User: The target is the UPF0223 protein GCM10007971_20360 from Bacilli: MSYSYPIDETWSQQEIVDVVNFFNLIEQAYENQVRRDDIIALYRRFKEIVPSKSEEKQLFATFTKASGYAPYPVVKQARNPEVKNIRM

The starting binder is a nanobody: EVQLVESGGGLVQPGGSLRLSCAASGFTFSRRSMSWVRQAPGKGLEWIGRINGRGATLYNPSLESLVTISRDNSKNTLYLQMNSLRAEDTATYYCARPDPGTYPLDYLEGLGVWGQGTTVTVSS

The predicted pose of the binder on its target:
């Protein structure tokens, strides 16, 4: 079984790093735990790079198929301001 | 205490195959990503690949055709299968555990726990 993070060739180097860091934080939510505030910050940056919901949905699906980790449940938990840490 | 112990190294002829093992203890192995790294004599470290807790792998593109990383979570053991070995694959091979929340573009960064290494020599 093999995977890589979904990336878009049209992104700048910094944009690729920022998207990779977002997906890495998603993995950490499943493998350890993450701060809600970190998810919120990186997701906001992700949405600046990927404003289209259609493209976001495709990238999330690709990441889930490749890694086995679903990003949306993590992002959904991060919307709850009563949560400090997310551990999936 | 957290330990990683590699085994399975040795002398192998060119064209041969070898499977290395890494026994893990002291942490919840099944939840953590693991990496393989090698160092040829007199050379720098070379990242081989990474496997996450659910078995998904990512490889150094220059090595992808030569290696397969797998894990057996019930035995807390990480594996590296190497095929069609050449003299240039002579190296000390290390397993390592990435620190949580690290996945930099430099895959050698953020490897906070290392094994002692096992030496593979490819020679006639």
């Amino acid at each position: 079984m093999s995977y890589s993070y979904p990336i878009d060739e049209t992104w700048s180097q910094q944009e690729i790093v920022d998207v990779v860091n977002f997906f890495n934080l998603i993995e950490q939510a499943y493998e350890n735990q993450v701060r809600r505030d970190d998810i919120i910050a990186l997701y906001r940056r992700f949405k600046e790079i990927v404003p289209s919901k259609s493209e976001e949905k495709q990238l999330f699906a690709t990441f889930t198929k490749a890694s086995g980790y679903a990003p949306y449940p993590v992002v959904k938990q991060a919307r709850n301001p009563e949560v400090k840490n997310i551990r999936m | 205490e957290v330990q990683l112990v590699e085994s399975g190294g040795g002398l192998v002829q060119p064209g041969g195959s070898l499977r290395l093992s890494c026994a893990a203890s002291g942490f919840t192995f099944s939840r953590r990503s693991m990496s393989w790294v090698r160092q040829a004599p007199g050379k720098g470290l070379e990242w081989i690949g990474r496997i996450n807790g659910r078995g998904a792998t990512l490889y150094n593109p220059s090595l992808e055709s030569l290696v397969t990383i797998s894990r057996d979570n019930s035995k807390n053991t990480l594996y590296l299968q190497m095929n069609s070995l050449r003299a240039e694959d002579t190296a000390t091979y290390y397993c390592a555990r990435p620190d949580p929340g690290t996945y930099p573009l430099d895959y050698l960064e953020g490897l906070g726990v290392w094994g002692q290494g096992t030496t593979v020599t490819v020679s006639s």

Where do they meet?

Advisor: Mostly along a helical stretch of the target and nearby loops. In the binder's CDR1, R31 and S33 hydrogen-bond to target Y30 and E31 respectively. In CDR2, N52 and R54 engage target S67 to Y69, while in CDR3, G101 to Y103 gather around target N24. Numbering is sequential along each chain, with no antibody scheme. All structures and outcomes here are computed predictions about the interface, not measurements.

User: How do R31K and T57F in the binder affect complex formation?

Advisor: It is predicted to be disfavoured. In the parent, meaning the best design so far, R31 bonds to the backbone of target Y30 and lies against E31 and the like-charged R87. Binder T57 only grazes target S2 and Y3. The design has no reliable pose, so its new contacts are unknown.

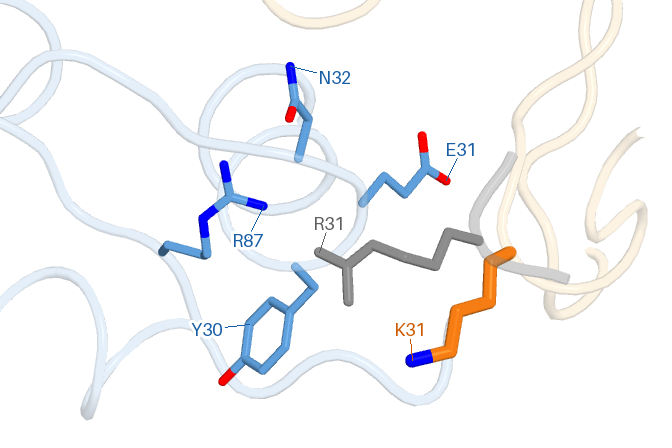
R31K is shown near target Y30, E31, N32 and R87, with the old side chain gray, the new one orange and target residues blue. In every panel, a dashed line is a polar contact in that particular model; the discussion ignores those that don't recur across predictions.

User: Do R31Q and Y59L sacrifice binding strength?

Advisor: Yes, predicted strength drops. Glutamine removes arginine's charge and some of its reach, while leucine replaces a CDR2 ring that just brushes target S2. The binder cannot be placed with confidence, leaving the cause open.

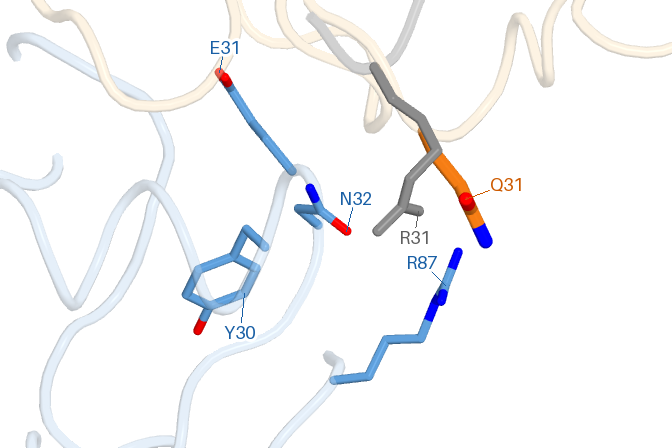
R31Q is shown beside target Y30, E31, N32 and R87.

User: If G101Y and T102E are the only differences from the parent, does binding stay the same?

Advisor: No, it is expected to decrease. Both original residues hydrogen-bond through their backbones to target N24, and G101 also to Q28. A bulky ring and a new charge may fit poorly so close to the helix, though the pose is too uncertain to tell.

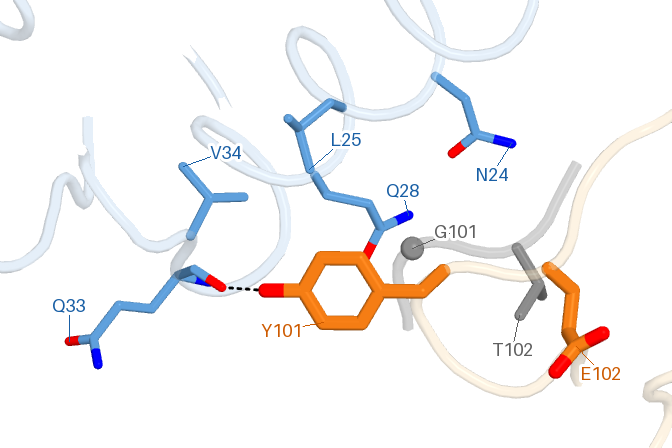
G101Y and T102E are shown with target N24, L25, Q28, Q33 and V34.

User: What do R31H and G53N do to complex formation?

Advisor: It is predicted to be less favourable. Histidine is shorter than the arginine that reaches target Y30, and asparagine adds bulk where CDR2 skims target E31 and Y69. No dependable pose shows whether either matters.

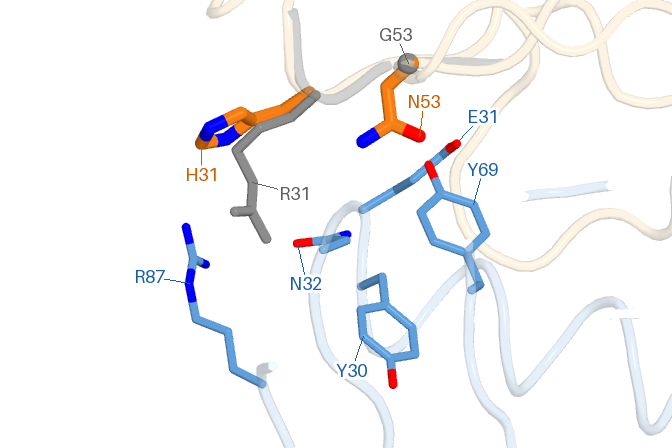
R31H and G53N are laid onto the parent's pose near target Y30, E31, Y69 and R87.

User: Do R31D and T102V cost binding strength?

Advisor: Yes, modelled strength falls, so the start remains the parent. Aspartate could repel target E31. Valine removes T102's hydroxyl, although the parent's bond to target N24 uses the backbone. Again, the new pose is unresolved.

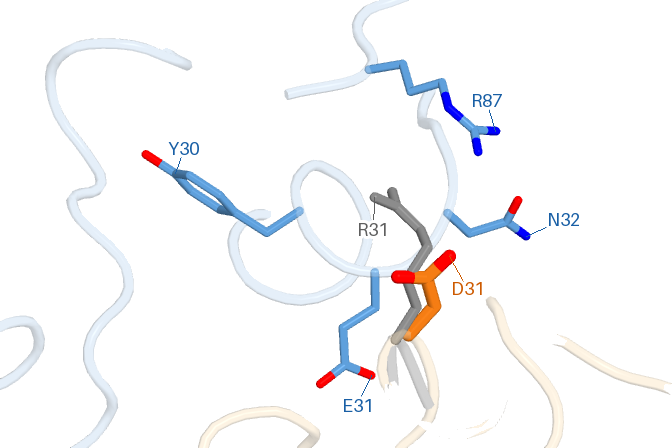
R31D is laid onto the parent's pose beside target Y30, E31, N32 and R87.

User: With only P100G and P104A changed, does binding remain the same?

Advisor: No, it is predicted to increase greatly, and this design becomes the parent. In CDR3, P100 rests against target N32, whereas glycine merely brushes Q28. P104 has no stable contact, but alanine meets target V17. Elsewhere, binder R32 settles against target N32 and binder R50 bonds to target Y5, while G101 loses its bond to target N24. Removing the prolines may let the loop sit better, but their contributions cannot be separated.

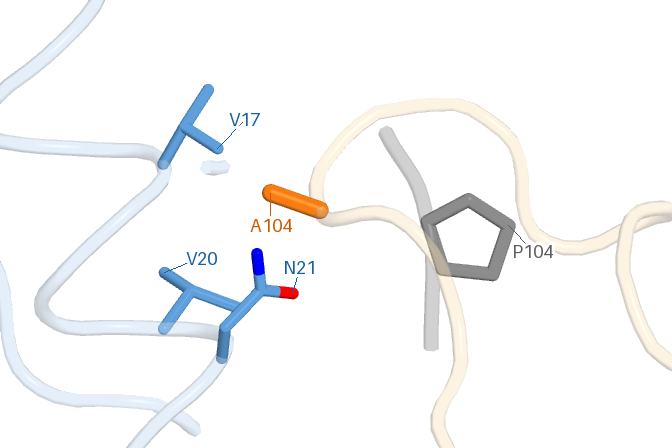
P104A is shown with target V17, V20 and N21.

User: Predict the effect of A104F and Y107F on complex formation.

Advisor: It is predicted to be disfavoured. Position 104 trades its contact with target V17 for V20 and a backbone bond to N21. Position 107, also in CDR3, loses its hydroxyl and its faint contact with target Y5. These contacts do not clearly explain the decline.

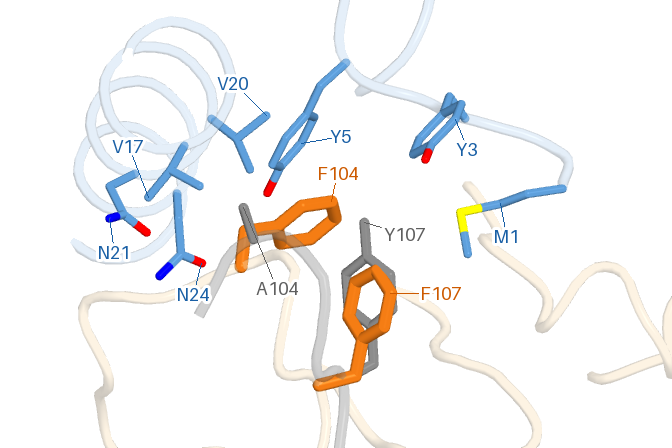
A104F and Y107F are shown among target Y5, V17, V20 and N21.

User: Is strength sacrificed with Y103F and L105D?

Advisor: Yes, computed strength declines. Y103 only skims target V17 and N21 in this parent, and phenylalanine sits more firmly against N21. Neither residue at 105 makes lasting contact. A charge near the hydrophobic target V17 might be costly, but that is an inference.

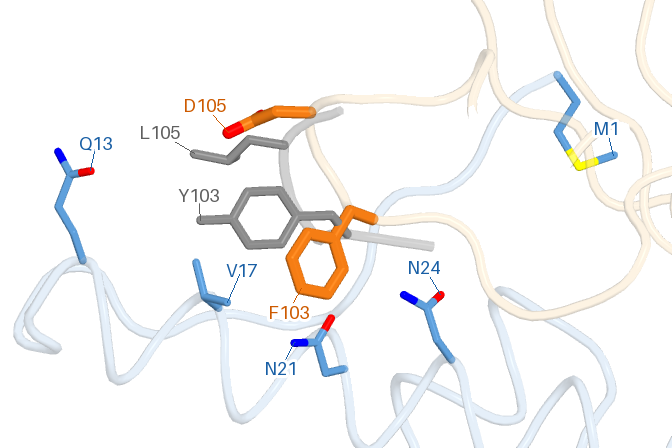
Y103F and L105D are shown near target Q13, V17, N21 and N24.

User: If only R32L and G101A differ, is binding unchanged?

Advisor: No, it is expected to weaken. Binder R32 leans on target N32, while leucine shifts to E31. Alanine keeps glycine's light touch on target Q28 but not N24. Binder A104 and L105 gain packing, yet L58 loses target Y3, so new contacts alone do not ensure a better design.

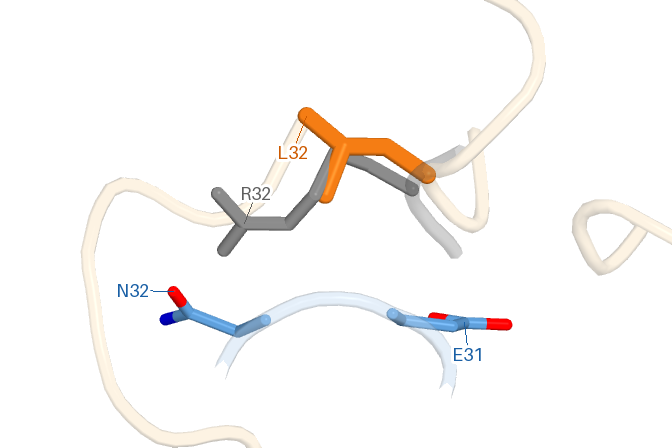
R32L is shown beside target E31 and N32.

User: How does complex formation respond to R31K with L105I?

Advisor: It is predicted to be disfavoured. Isoleucine gains a contact with target V17 that leucine lacks. Lysine, however, loses arginine's bond to the target Y30 backbone and only grazes Y30, E31 and Y69. This suggests that positive charge alone cannot replace arginine's reach and bonding geometry.

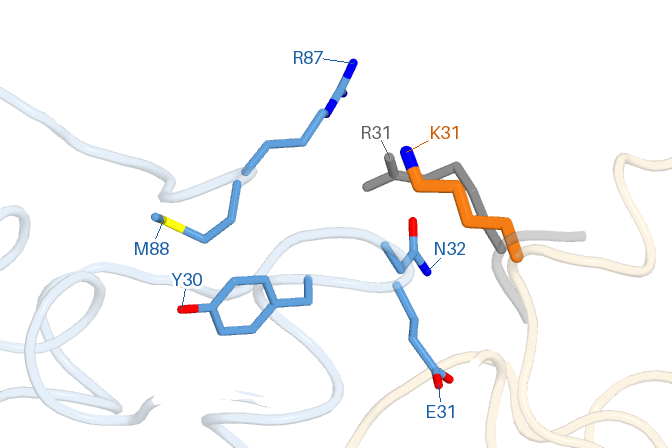
R31K is shown with target Y30, E31, N32, R87 and M88.

User: Do S33P and Y103H give up binding strength?

Advisor: Yes, the predicted loss is large. Binder S33 bonds to target E31 through both backbone and side chain. Proline has neither an amide hydrogen nor a hydroxyl, and simply rests there. Position 103 moves from brushing target V17 and N21 to lying against Y5. Binder R31 gains contacts, but R32 leaves target N32, and R50 loses its bond to target Y5 and salt bridge with E27. Disruption of this polar network plausibly explains the drop.

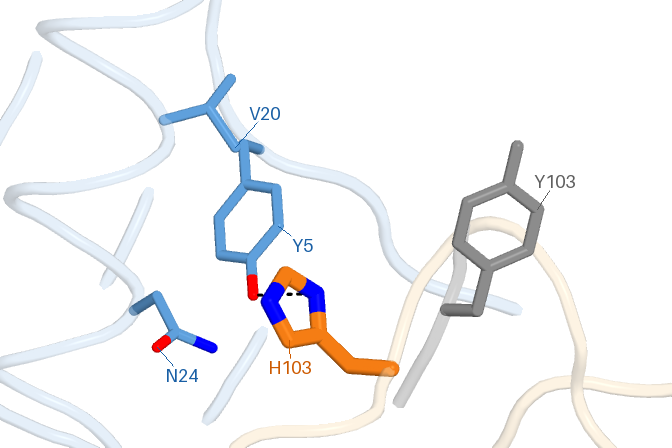
Y103H is shown near target Y5, V20 and N24, with the parent laid onto the new pose.

User: With T57Q and E109K as the only differences, does binding stay the same?

Advisor: No, it is predicted to increase, and both edits carry forward. T57 has no persistent contact in the parent, whereas Q57 meets target M1 and forms a backbone-to-backbone hydrogen bond with Y3. Binder R32 also gains contact with target E31. Position 109 in CDR3 makes no stable contact either way. Securing the target's N-terminus may help, though the charge reversal could contribute too.

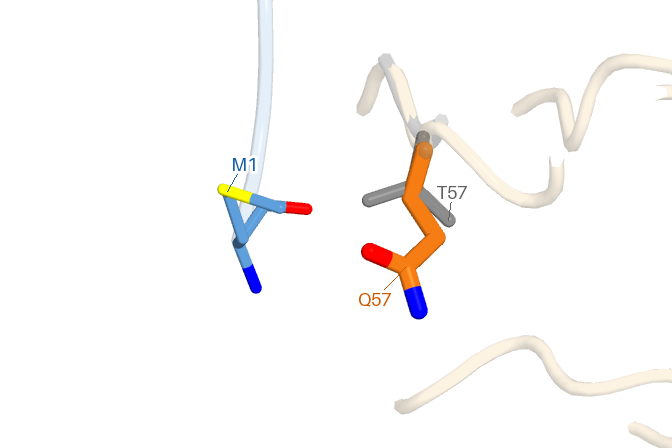
T57Q is shown beside target M1.

User: What is the outcome of R54Q and G101P for complex formation?

Advisor: It is computed to be less favourable. Glutamine stays against target G68 and Y69 but loses arginine's bond to the G68 backbone. Proline presses on target L25 and Q28, where glycine makes little contact. Binder R50 and D99 gain hydrogen bonds, but A56 loses target S67 and T102 loses target N21 and L25. The losses appear to outweigh the gains.

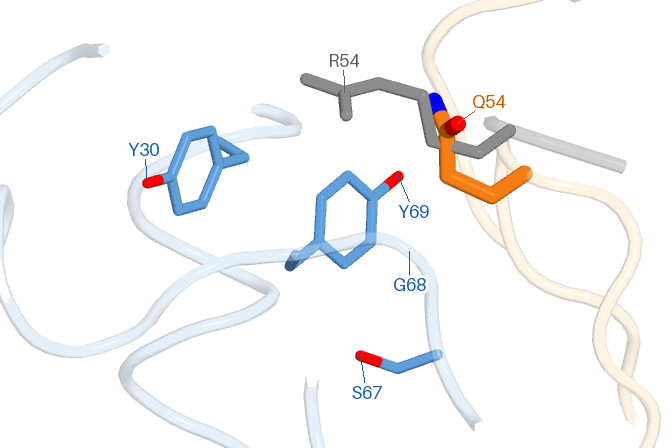
R54Q is shown with target Y30, S67, G68 and Y69.

User: Do R31M and D99T sacrifice strength?

Advisor: Yes, predicted binding weakens. Methionine is long but cannot donate arginine's hydrogen bond to target Y30. In CDR3, D99 skims target Q28 and N32, and threonine only N32. Binder G101 gains a backbone bond to target Q28, while R32 loses target N32. A looser CDR1 is a plausible cause.

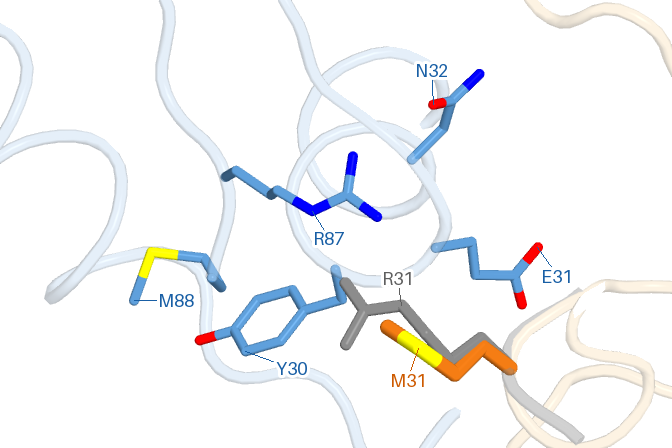
R31M is shown near target Y30, E31, N32, R87 and M88.

User: If Y103V and A104P are the only edits, does binding hold steady?

Advisor: No, it is expected to fall sharply. In this parent, the backbones of Y103 and A104 both bond to target N21 and N24, and A104 touches V17. The replacements merely graze N21. Binder T102 also loses target N21, and Y107 loses target Y5. Proline's backbone cannot donate a hydrogen bond, which would also fit the earlier gain involving P104A, although valine may share the blame.

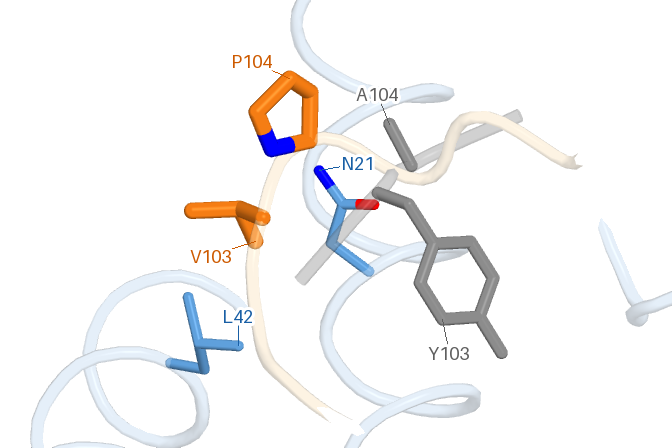
Y103V and A104P are shown with target N21 and L42, with the parent laid onto the new pose.

User: How do D99N and G100N affect complex formation?

Advisor: It is predicted to be strongly disfavoured. Position 99 loses its charge and remains peripheral. Unlike glycine, N100 lies against target N32 and bonds to the Q33 backbone. Meanwhile, binder R32 loses target E31 and N32, and T102 loses target N21. A larger residue at 100 may displace R32, consistent with R32 gaining its contact when P100 becomes glycine.

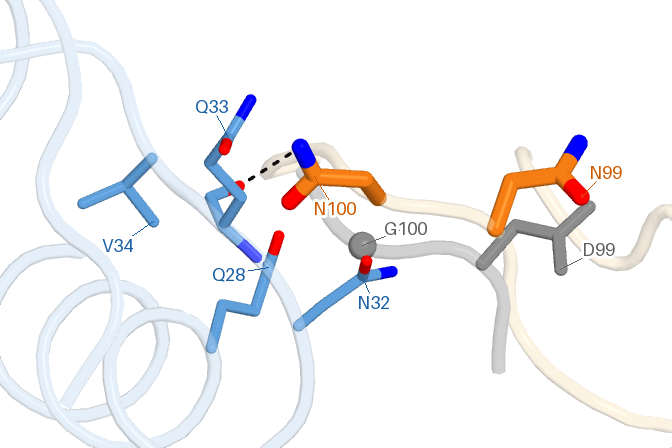
D99N and G100N are shown beside target Q28, N32, Q33 and V34.

User: Do T102P and Y103V cost strength?

Advisor: Yes, modelled strength decreases. T102's packing against target N21 and L25 and Y103's backbone bonds to target N21 and N24 give way to glancing contacts. Proline and branched valine both restrict the backbone, which may spoil its fit along the helix.

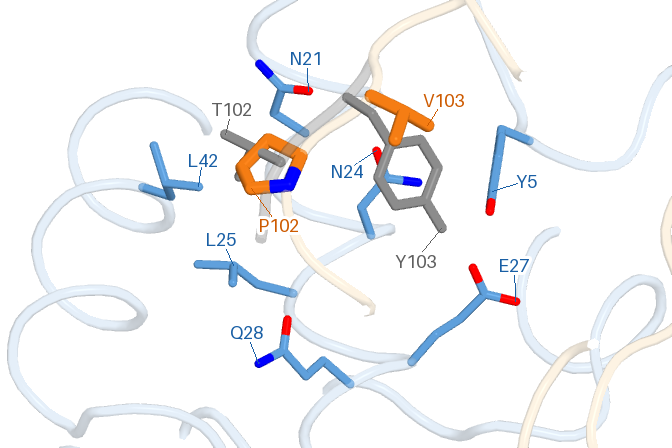
T102P and Y103V are shown among target N21, N24, L25, E27 and Q28.

User: With only P98T and L108I changed, does binding remain the same?

Advisor: No, it is predicted to increase, and both CDR3 edits are kept. Threonine lightly touches target Q28, where proline has no regular contact, and position 108 makes none before or after. The contacts explain little, so an effect on loop shape is only a possibility.

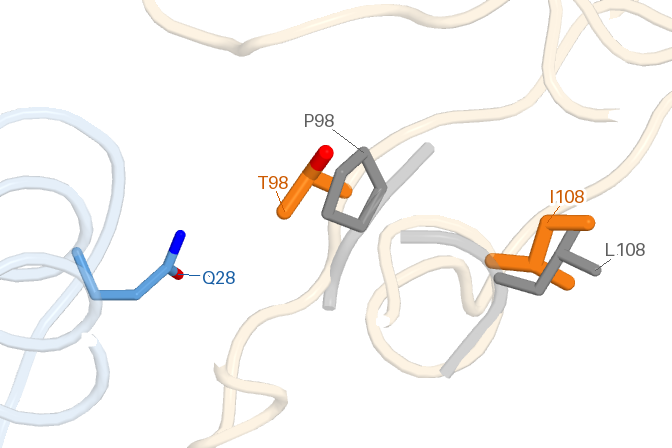
P98T and L108I are shown with target Q28.

User: Which design is best overall?

Advisor: The one carrying T57Q, P98T, P100G, P104A, L108I and E109K. It has a confidently modelled interface and is predicted to bind far better than the start: EVQLVESGGGLVQPGGSLRLSCAASGFTFSRRSMSWVRQAPGKGLEWIGRINGRGAQLYNPSLESLVTISRDNSKNTLYLQMNSLRAEDTATYYCARTDGGTYALDYIKGLGVWGQGTTVTVSS

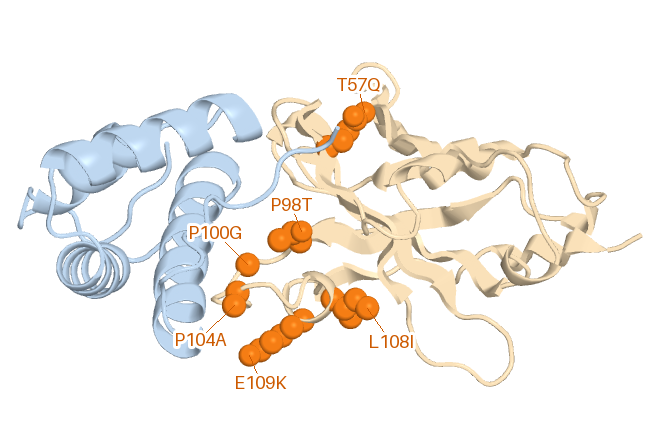
The whole complex is shown with the target pale blue, the binder pale orange and side chains that differ from the start as orange spheres.

User: What does this target want from a binder?

Advisor: The edits come in pairs, so single-position preferences are inferences. In CDR1, the predictions favour arginine at 31 to reach the target Y30 backbone, arginine at 32 against target E31 and N32, and a small hydrogen-bonding serine at 33 for target E31.

In CDR2, they favour R50 pairing with target E27 and bonding to Y3 and Y5, the donors N52 and R54 along target S67 to Y69, and Q57's backbone and L58's hydrophobic side chain at target Y3.

In CDR3, they favour glycines at 100 and 101, T102 against target N21 and L25, and Y103 and a small A104 offering their backbones to target N21 and N24. Y103 also bonds to target E27, while hydrophobic L105 and aromatic Y107 cover target Y5.

The predictions argue against replacing R31 or Y103, enlarging 100, 101 or 104, and placing proline at 33, 100 to 102 or 104. Extra packing tends not to compensate for lost hydrogen bonds.